# Side-chain recognition between a nanobody and Armadillo repeat-containing protein 8

Target, Armadillo repeat-containing protein 8 from rosids (possibly a single domain): MPTSASTHRPEDLLTRLRSANADADAKLKALREVKNQIIGNRTKKLSYIKLGAVPAVVSVLAATADDCSSVLVQSAAALGSFACGFEAGVQAVLRAGAFPHLLRLLSNSNGKVVSQLI

Starting nanobody: QVQLVESGGGLVQAGDSLTLSCAASGRTSSIDNVGWFRQHPGKEREFVASIDWSGGSTYYADSVKGRFTISRDDVKNMVYLQMNSLKPEDTAVYYCAAVALVRRGGLPSFSLYWGQGTQVTVSS

Folding the sequences together gives this model.
Amino acid sequence: MPTSASTHRPEDLLTRLRSANADADAKLKALREVKNQIIGNRTKKLSYIKLGAVPAVVSVLAATADDCSSVLVQSAAALGSFACGFEAGVQAVLRAGAFPHLLRLLSNSNGKVVSQLI
Amino acid sequence: QVQLVESGGGLVQAGDSLTLSCAASGRTSSIDNVGWFRQHPGKEREFVASIDWSGGSTYYADSVKGRFTISRDDVKNMVYLQMNSLKPEDTAVYYCAAVALVRRGGLPSFSLYWGQGTQVTVSS
């Protein structure tokens, strides 16, 4: 039987993002699921922000090697989804110190994702 | 709107130092981050260094760590790139870029502004 949406609890997803032991595939899946849950859903965006999701994503972005482009792309996409037309999301992205890392991505094949954020 | 103007480029010898300046004008209070990029002939722009506008934290590409220093003058709205121990591979057009918070139709957004670039040529 398919697993219910409850197996993707926000705290479990954030634990995977914060884990030094989680591999790139686990982080990628967690990033995609967070992004999927927040798109078009202001209540979910705020819930994730209160749980510290934005700093967690910035930490993944900061710690990920430039050649691991799938994780970098999904990290930037998730940050863009938090900020899209949402004041609290914009402030969370600024406060987490995202832009030095996003600027770094402009110089590689992931620059199109940063353009979507900006 | 933010306008950025780079200056300080030129022709130098390997081992020389050079300071680039980036003058920011317009709605400078909206700037979050300023960075330097460079573009080698026939290649895409690459990140060099950045500085947080308010907090002053700095970030560097590995290829320039220990040789380049980014700094800011809060009073003059200037950002500097001090380049020491220059090498021929540092030859590029150097661009200043700023990320600023803007509003479009009442919605918060970020905008990226670029300067026109300044040429640095390092001869061997």

The site was a largely helical surface, where the target's Val90, Leu94, Phe99, Pro100, Leu103 and Leu106 formed a nonpolar stretch alongside Glu87 and a loop containing Gly85. The binder met it with all three complementarity-determining regions (CDRs) and with framework residues Phe37 and Phe47. Numbering is sequential along each chain and follows no antibody scheme.

All structures and binding effects described here were computed, not observed.

## 1. Asn33 to Met and Tyr59 to Glu

Swapping Asn33 to Met and Tyr59 to Glu was predicted to destabilize the complex. Asn33, in CDR1, had touched the target's Phe99, Pro100 and Leu103, and Tyr59, in CDR2, its Pro100 and His101. The candidate could not be placed reliably, leaving no new contacts to interpret, and the starting design was retained.

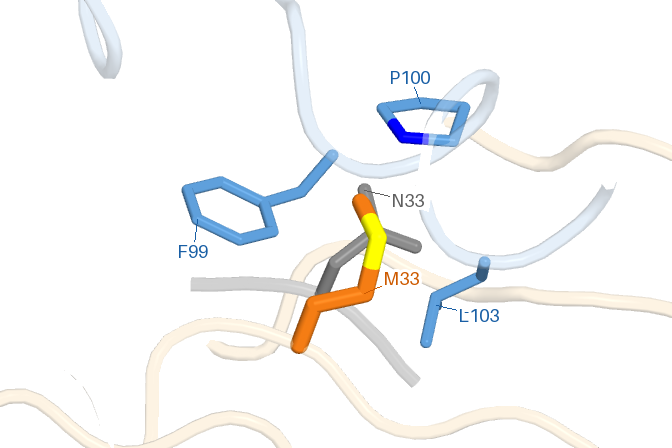
Asn33 to Met, with the old side chain in gray, the new one in orange, and target Phe99, Pro100 and Leu103 in blue. These views use one predicted model apiece and draw its polar contacts as dashes; the text goes by what most predictions agree on, which may be fewer bonds.

## 2. Asp32 to Glu and Leu101 to Ile

Asp32 to Glu in CDR1 and Leu101 to Ile in CDR3 gave a better predicted binder. Glu32 stayed against target Leu94, while Ile101 settled onto target Val90, which leucine had only grazed. Elsewhere, binder Leu107, Phe110 and Trp114 gained contacts, while Asn33 and Val99 lost some. Closer nonpolar packing may have helped, and both swaps were carried forward.

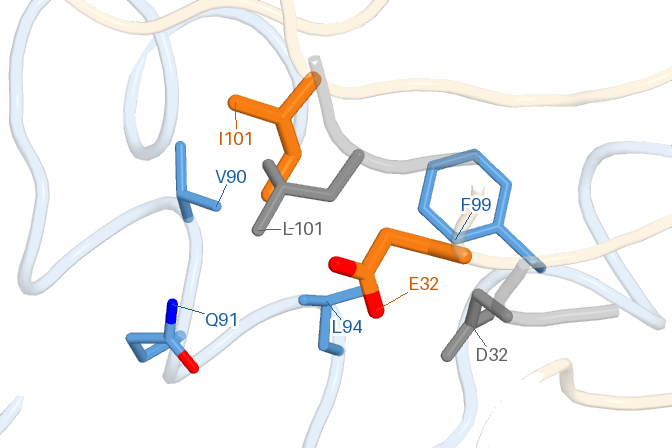
Leu101 to Ile and Asp32 to Glu, with target Val90, Gln91, Leu94 and Phe99.

## 3. Tyr59 to Val and Leu112 to Ile

With Tyr59 to Val and Leu112 to Ile, the candidate was a far poorer predicted binder than the best design so far. Val59 still met target Pro100, but residue 112, in CDR3, left target Leu106 for Val114 and Ile118. Either that shift or the lost aromatic ring could have been responsible.

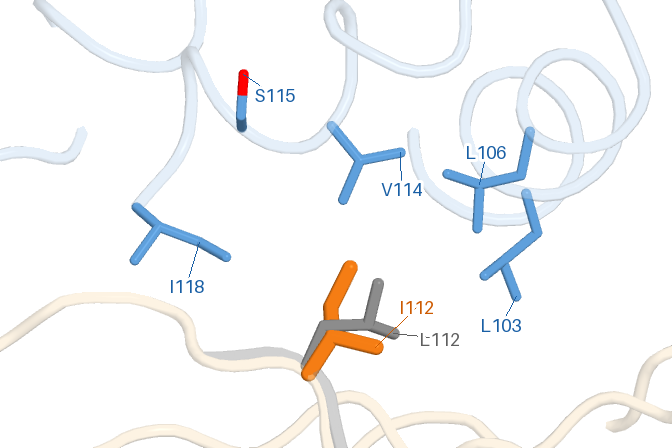
Leu112 to Ile, with target Leu106, Val114 and Ile118.

## 4. Ser50 to Met and Tyr59 to Leu

The CDR2 swaps Ser50 to Met and Tyr59 to Leu were predicted to destabilize the complex. Met50 lay against target Pro100 and Leu103, which serine had scarcely reached, and Leu59 kept the Pro100 contact. Binder Leu112, however, lost target Leu106, so packing gained in one place was accompanied by a loss in another.

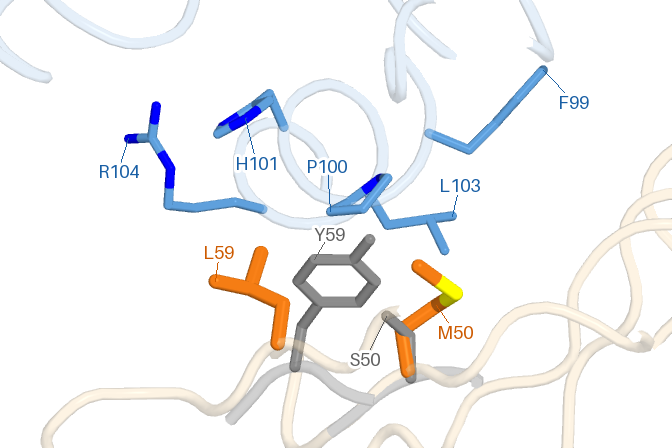
Ser50 to Met and Tyr59 to Leu, near target Pro100 and Leu103.

## 5. Asn33 to Met and Tyr59 to Gly

Predicted stability was essentially unchanged by Asn33 to Met with Tyr59 to Gly, and neither swap was kept. Met33 added target Pro100 and Leu103 to the existing Phe99 contact, while Gly59 gave up Pro100, so gain and loss may have cancelled.

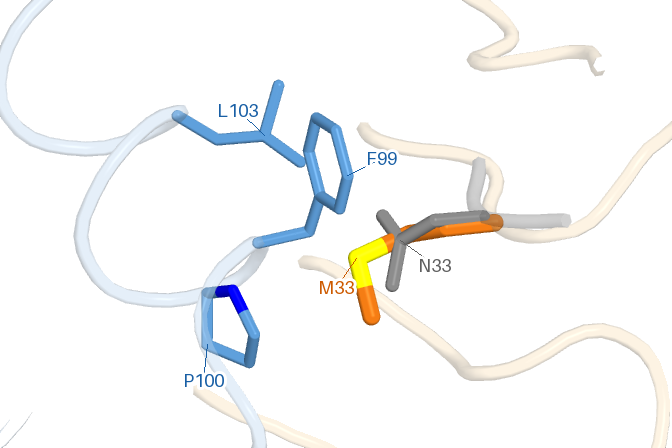
Asn33 to Met, beside target Phe99, Pro100 and Leu103.

## 6. Val99 to Trp and Pro108 to Tyr

Val99 to Trp and Pro108 to Tyr, both in CDR3, produced a much poorer predicted binder. Val99 had rested on target Phe99. Pro108 had fitted against target Gly85, Phe86, Glu87 and Val90, with a main-chain hydrogen bond to Gly85. No dependable binding mode emerged, perhaps because the large rings lacked room.

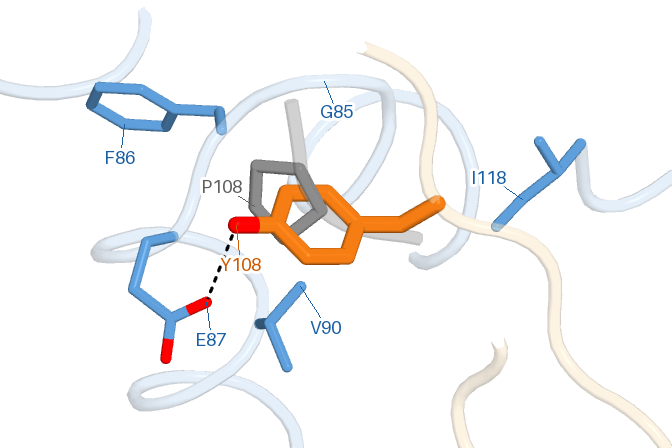
Pro108 to Tyr, with target Gly85, Phe86, Glu87 and Val90.

## 7. Tyr59 to Trp

On its own, Tyr59 to Trp was predicted to destabilize the complex. Tryptophan preserved the contact with target Pro100 and also reached target Arg104. The contacts did not explain the decline, but touching more of the target was evidently not enough.

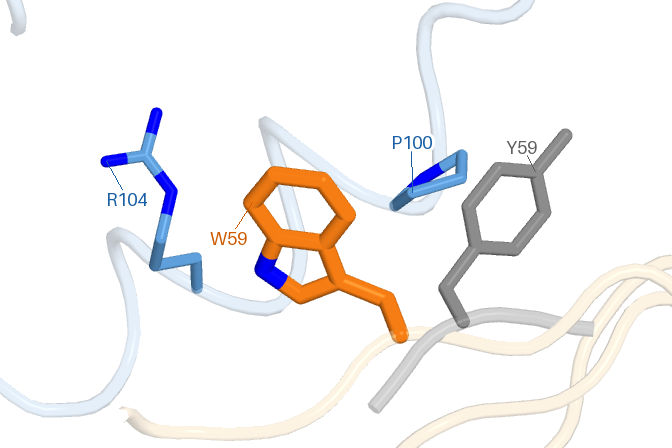
Tyr59 to Trp, with target Pro100 and Arg104.

## 8. Pro108 to Arg

The single swap Pro108 to Arg was predicted to destabilize the complex severely. Where proline had nestled against the target's Gly85 loop, the new interface could not be modelled with confidence. Proline is compact and restricts the backbone, so it plausibly held CDR3 in a shape suited to hydrogen bonding with that loop.

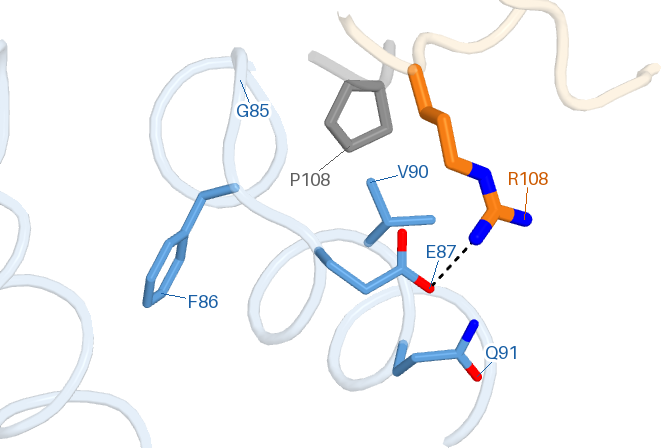
Pro108 to Arg, with target Gly85, Phe86, Glu87, Val90 and Gln91.

## 9. Val99 to Ile

Changing Val99 to Ile made a poorer predicted binder. Isoleucine kept target Phe99 and added Leu103, and binder Glu32, Asn33 and Phe37 also gained contacts. However, Pro108 lost target Glu87 and Phe110 lost target Leu94, suggesting that even a little extra bulk disturbed the seating of CDR3.

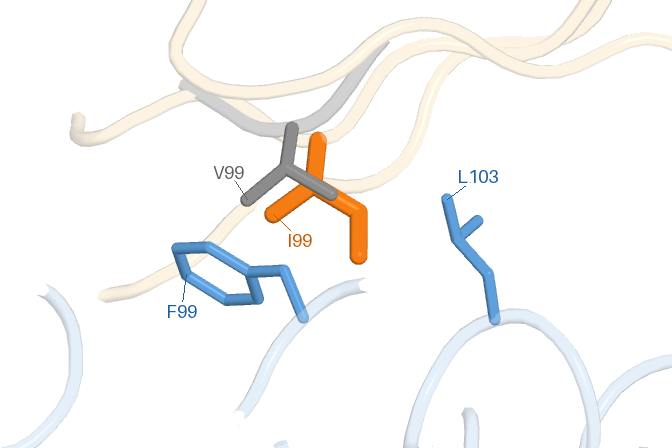
Val99 to Ile, with target Phe99 and Leu103.

## 10. Pro108 to Arg and Leu112 to Val

Pairing Pro108 to Arg with Leu112 to Val gave a far poorer predicted binder. The original residues had engaged the target's Gly85 loop and Leu106, respectively, whereas the candidate's placement was uncertain. Since Arg108 alone had behaved similarly, little could be inferred about Val112.

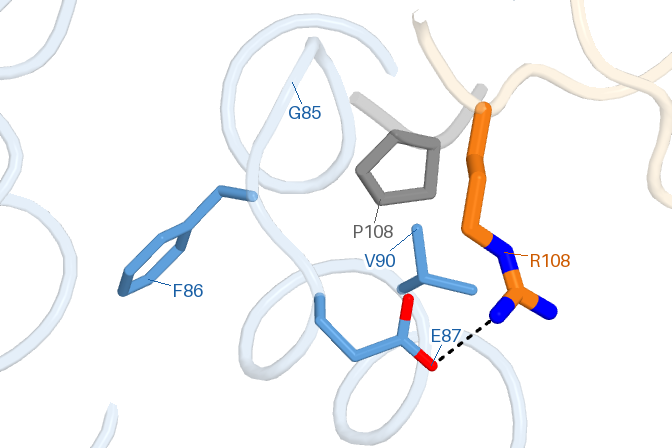
Pro108 to Arg, beside target Gly85, Phe86, Glu87 and Val90.

## 11. Val99 to Ile and Ile101 to Leu

Together, Val99 to Ile and Ile101 to Leu were predicted to destabilize the complex greatly. Ile99 again added target Leu103 and Leu101 still met target Val90, but framework Trp114 lost target Leu106. The decline exceeded that of Ile99 alone, pointing to a preference for isoleucine at 101.

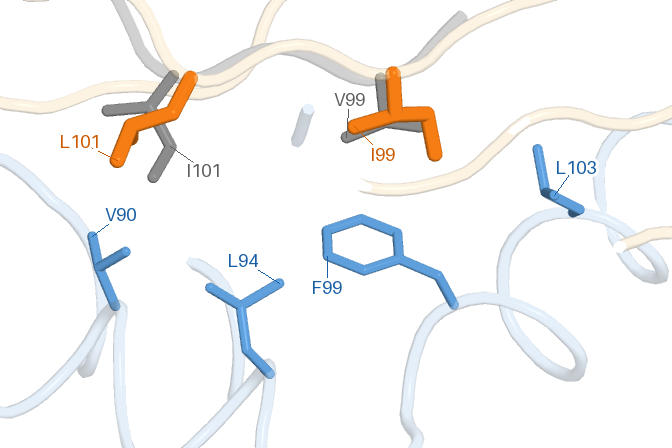
Val99 to Ile and Ile101 to Leu, with target Val90, Leu94, Phe99 and Leu103.

## 12. Arg103 to Tyr

Arg103 to Tyr, in CDR3, was predicted to stabilize the complex and became part of the best design so far. A salt bridge with target Glu87 gave way to a hydrogen bond with the same residue. Charged groups are costly to strip of water, so a neutral, less flexible donor may have been the more economical partner.

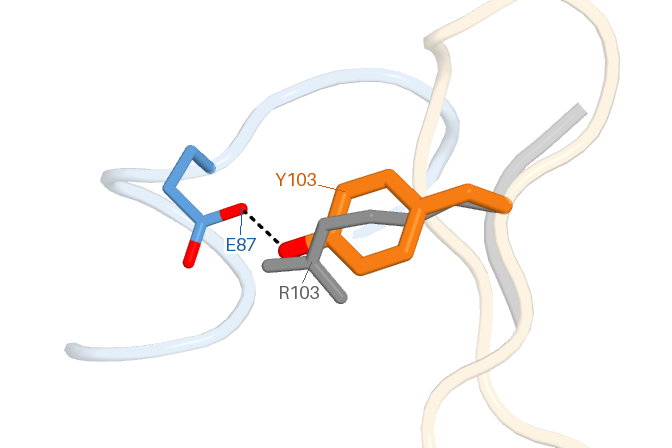
Arg103 to Tyr, with target Glu87.

## 13. Tyr59 to Leu and Phe110 to Met

The candidate carrying Tyr59 to Leu and Phe110 to Met was a much poorer predicted binder. Phe110, in CDR3, had spanned target Ala83, Val90, Val93, Leu94 and Phe99, whereas methionine reached only Phe99 and Ile118. Leu59 stayed on target Pro100, and binder Phe47 lost target Leu103. Losing the broad ring at 110 probably mattered, although that swap was never tried alone.

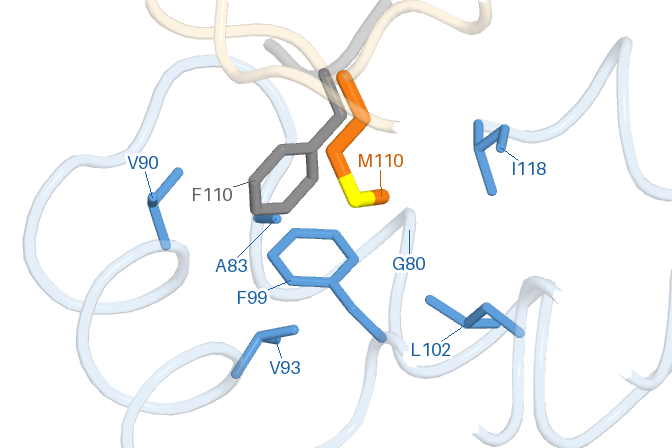
Phe110 to Met, with target Ala83, Val90, Val93, Phe99 and Ile118.

## 14. Glu32 to Tyr and Ser111 to Leu

Glu32 to Tyr with Ser111 to Leu was predicted to destabilize the complex sharply. Glu32 had lain against target Leu94, while Ser111, in CDR3, had no lasting partner on the target. No credible arrangement of the complex was found, and the cause remained unresolved.

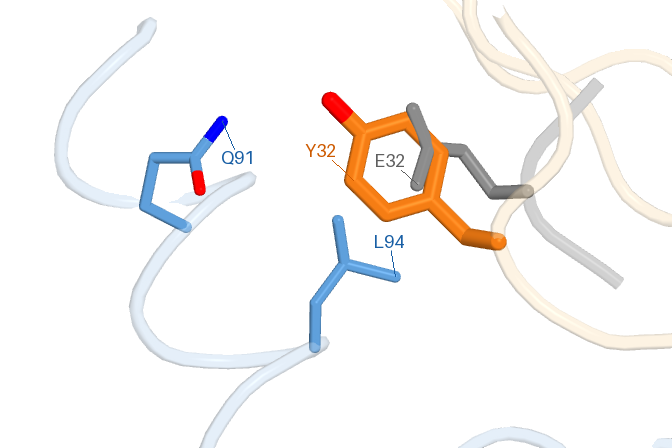
Glu32 to Tyr, with target Gln91 and Leu94.

## 15. Ser50 to Val and Tyr103 to Asn

Swapping Ser50 to Val and Tyr103 to Asn yielded a far poorer predicted binder. Val50 made contact with target Pro100 and Leu103, and binder Val99 also reached Leu103, but the hydrogen bond to target Glu87 disappeared. Asparagine was probably too short to span a gap that both arginine and tyrosine had crossed.

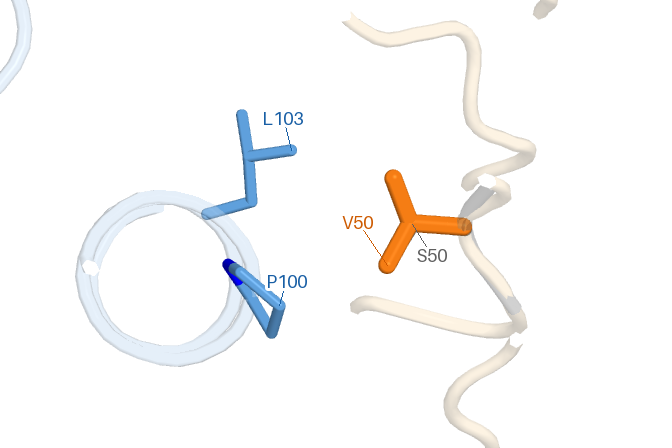
Ser50 to Val, with target Pro100 and Leu103.

## 16. Glu32 to Val and Gly55 to Thr

Glu32 to Val and Gly55 to Thr made a better predicted binder, and both swaps were kept. Valine maintained the contact with target Leu94, while residue 55, in CDR2, had no persistent target contact before or after. A small nonpolar side chain may have suited the leucine, or threonine may have steadied CDR2, but the two effects were not separated.

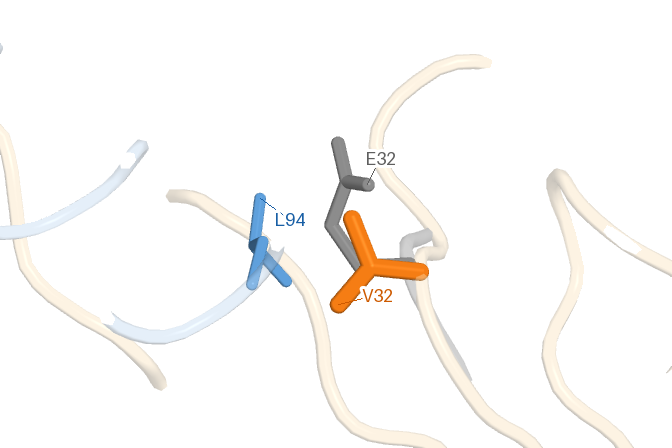
Glu32 to Val, with target Leu94.

## 17. Ile101 to Leu and Tyr103 to Arg

Returning Ile101 to Leu and Tyr103 to Arg was predicted to destabilize the complex relative to the best design so far. Leu101 still touched target Val90, and Arg103 restored the salt bridge with target Glu87. The outcome agreed with the preferences seen in candidates 11 and 12.

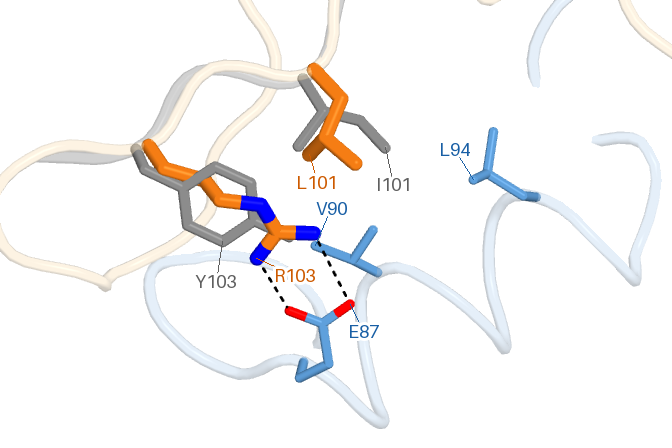
Ile101 to Leu and Tyr103 to Arg, with target Glu87, Val90 and Leu94.

## The final design

Candidate 16 was the best overall, a far better predicted binder than the start, with a confidently modelled interface. Its net changes were Asp32 to Val, Gly55 to Thr, Leu101 to Ile and Arg103 to Tyr.

Final sequence: QVQLVESGGGLVQAGDSLTLSCAASGRTSSIVNVGWFRQHPGKEREFVASIDWSTGSTYYADSVKGRFTISRDDVKNMVYLQMNSLKPEDTAVYYCAAVAIVYRGGLPSFSLYWGQGTQVTVSS

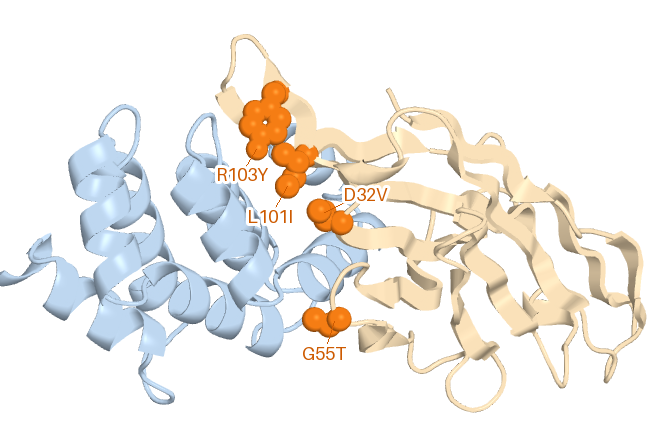
The final complex, with the target in pale blue, the binder in pale orange and side chains that differ from the start as orange spheres.

## What this target wants from a binder

The predictions favored a closely fitted, mostly nonpolar interface led by CDR3. Its central features were a compact proline at 108 against the target's Gly85 loop and an aromatic ring at 110 among target Val90, Leu94 and Phe99. Isoleucine was preferred at 101, and tyrosine at 103 offered a neutral donor long enough to reach target Glu87. Binder Leu112 and the framework aromatics Phe37, Phe47 and Trp114 covered the surface around target Leu103 and Leu106, although the framework was never varied. Val32 and Thr55 were favored as a pair, and no candidate replacing Tyr59 improved predicted binding.

The predictions argued against large side chains at 108 and extra bulk at 99. Less directly, through paired swaps, they also disfavored shortening residue 103 or replacing Phe110 or Leu112. Added contacts often came with poorer predicted binding, so preserving the fit of CDR3 appeared to matter more than enlarging the interface.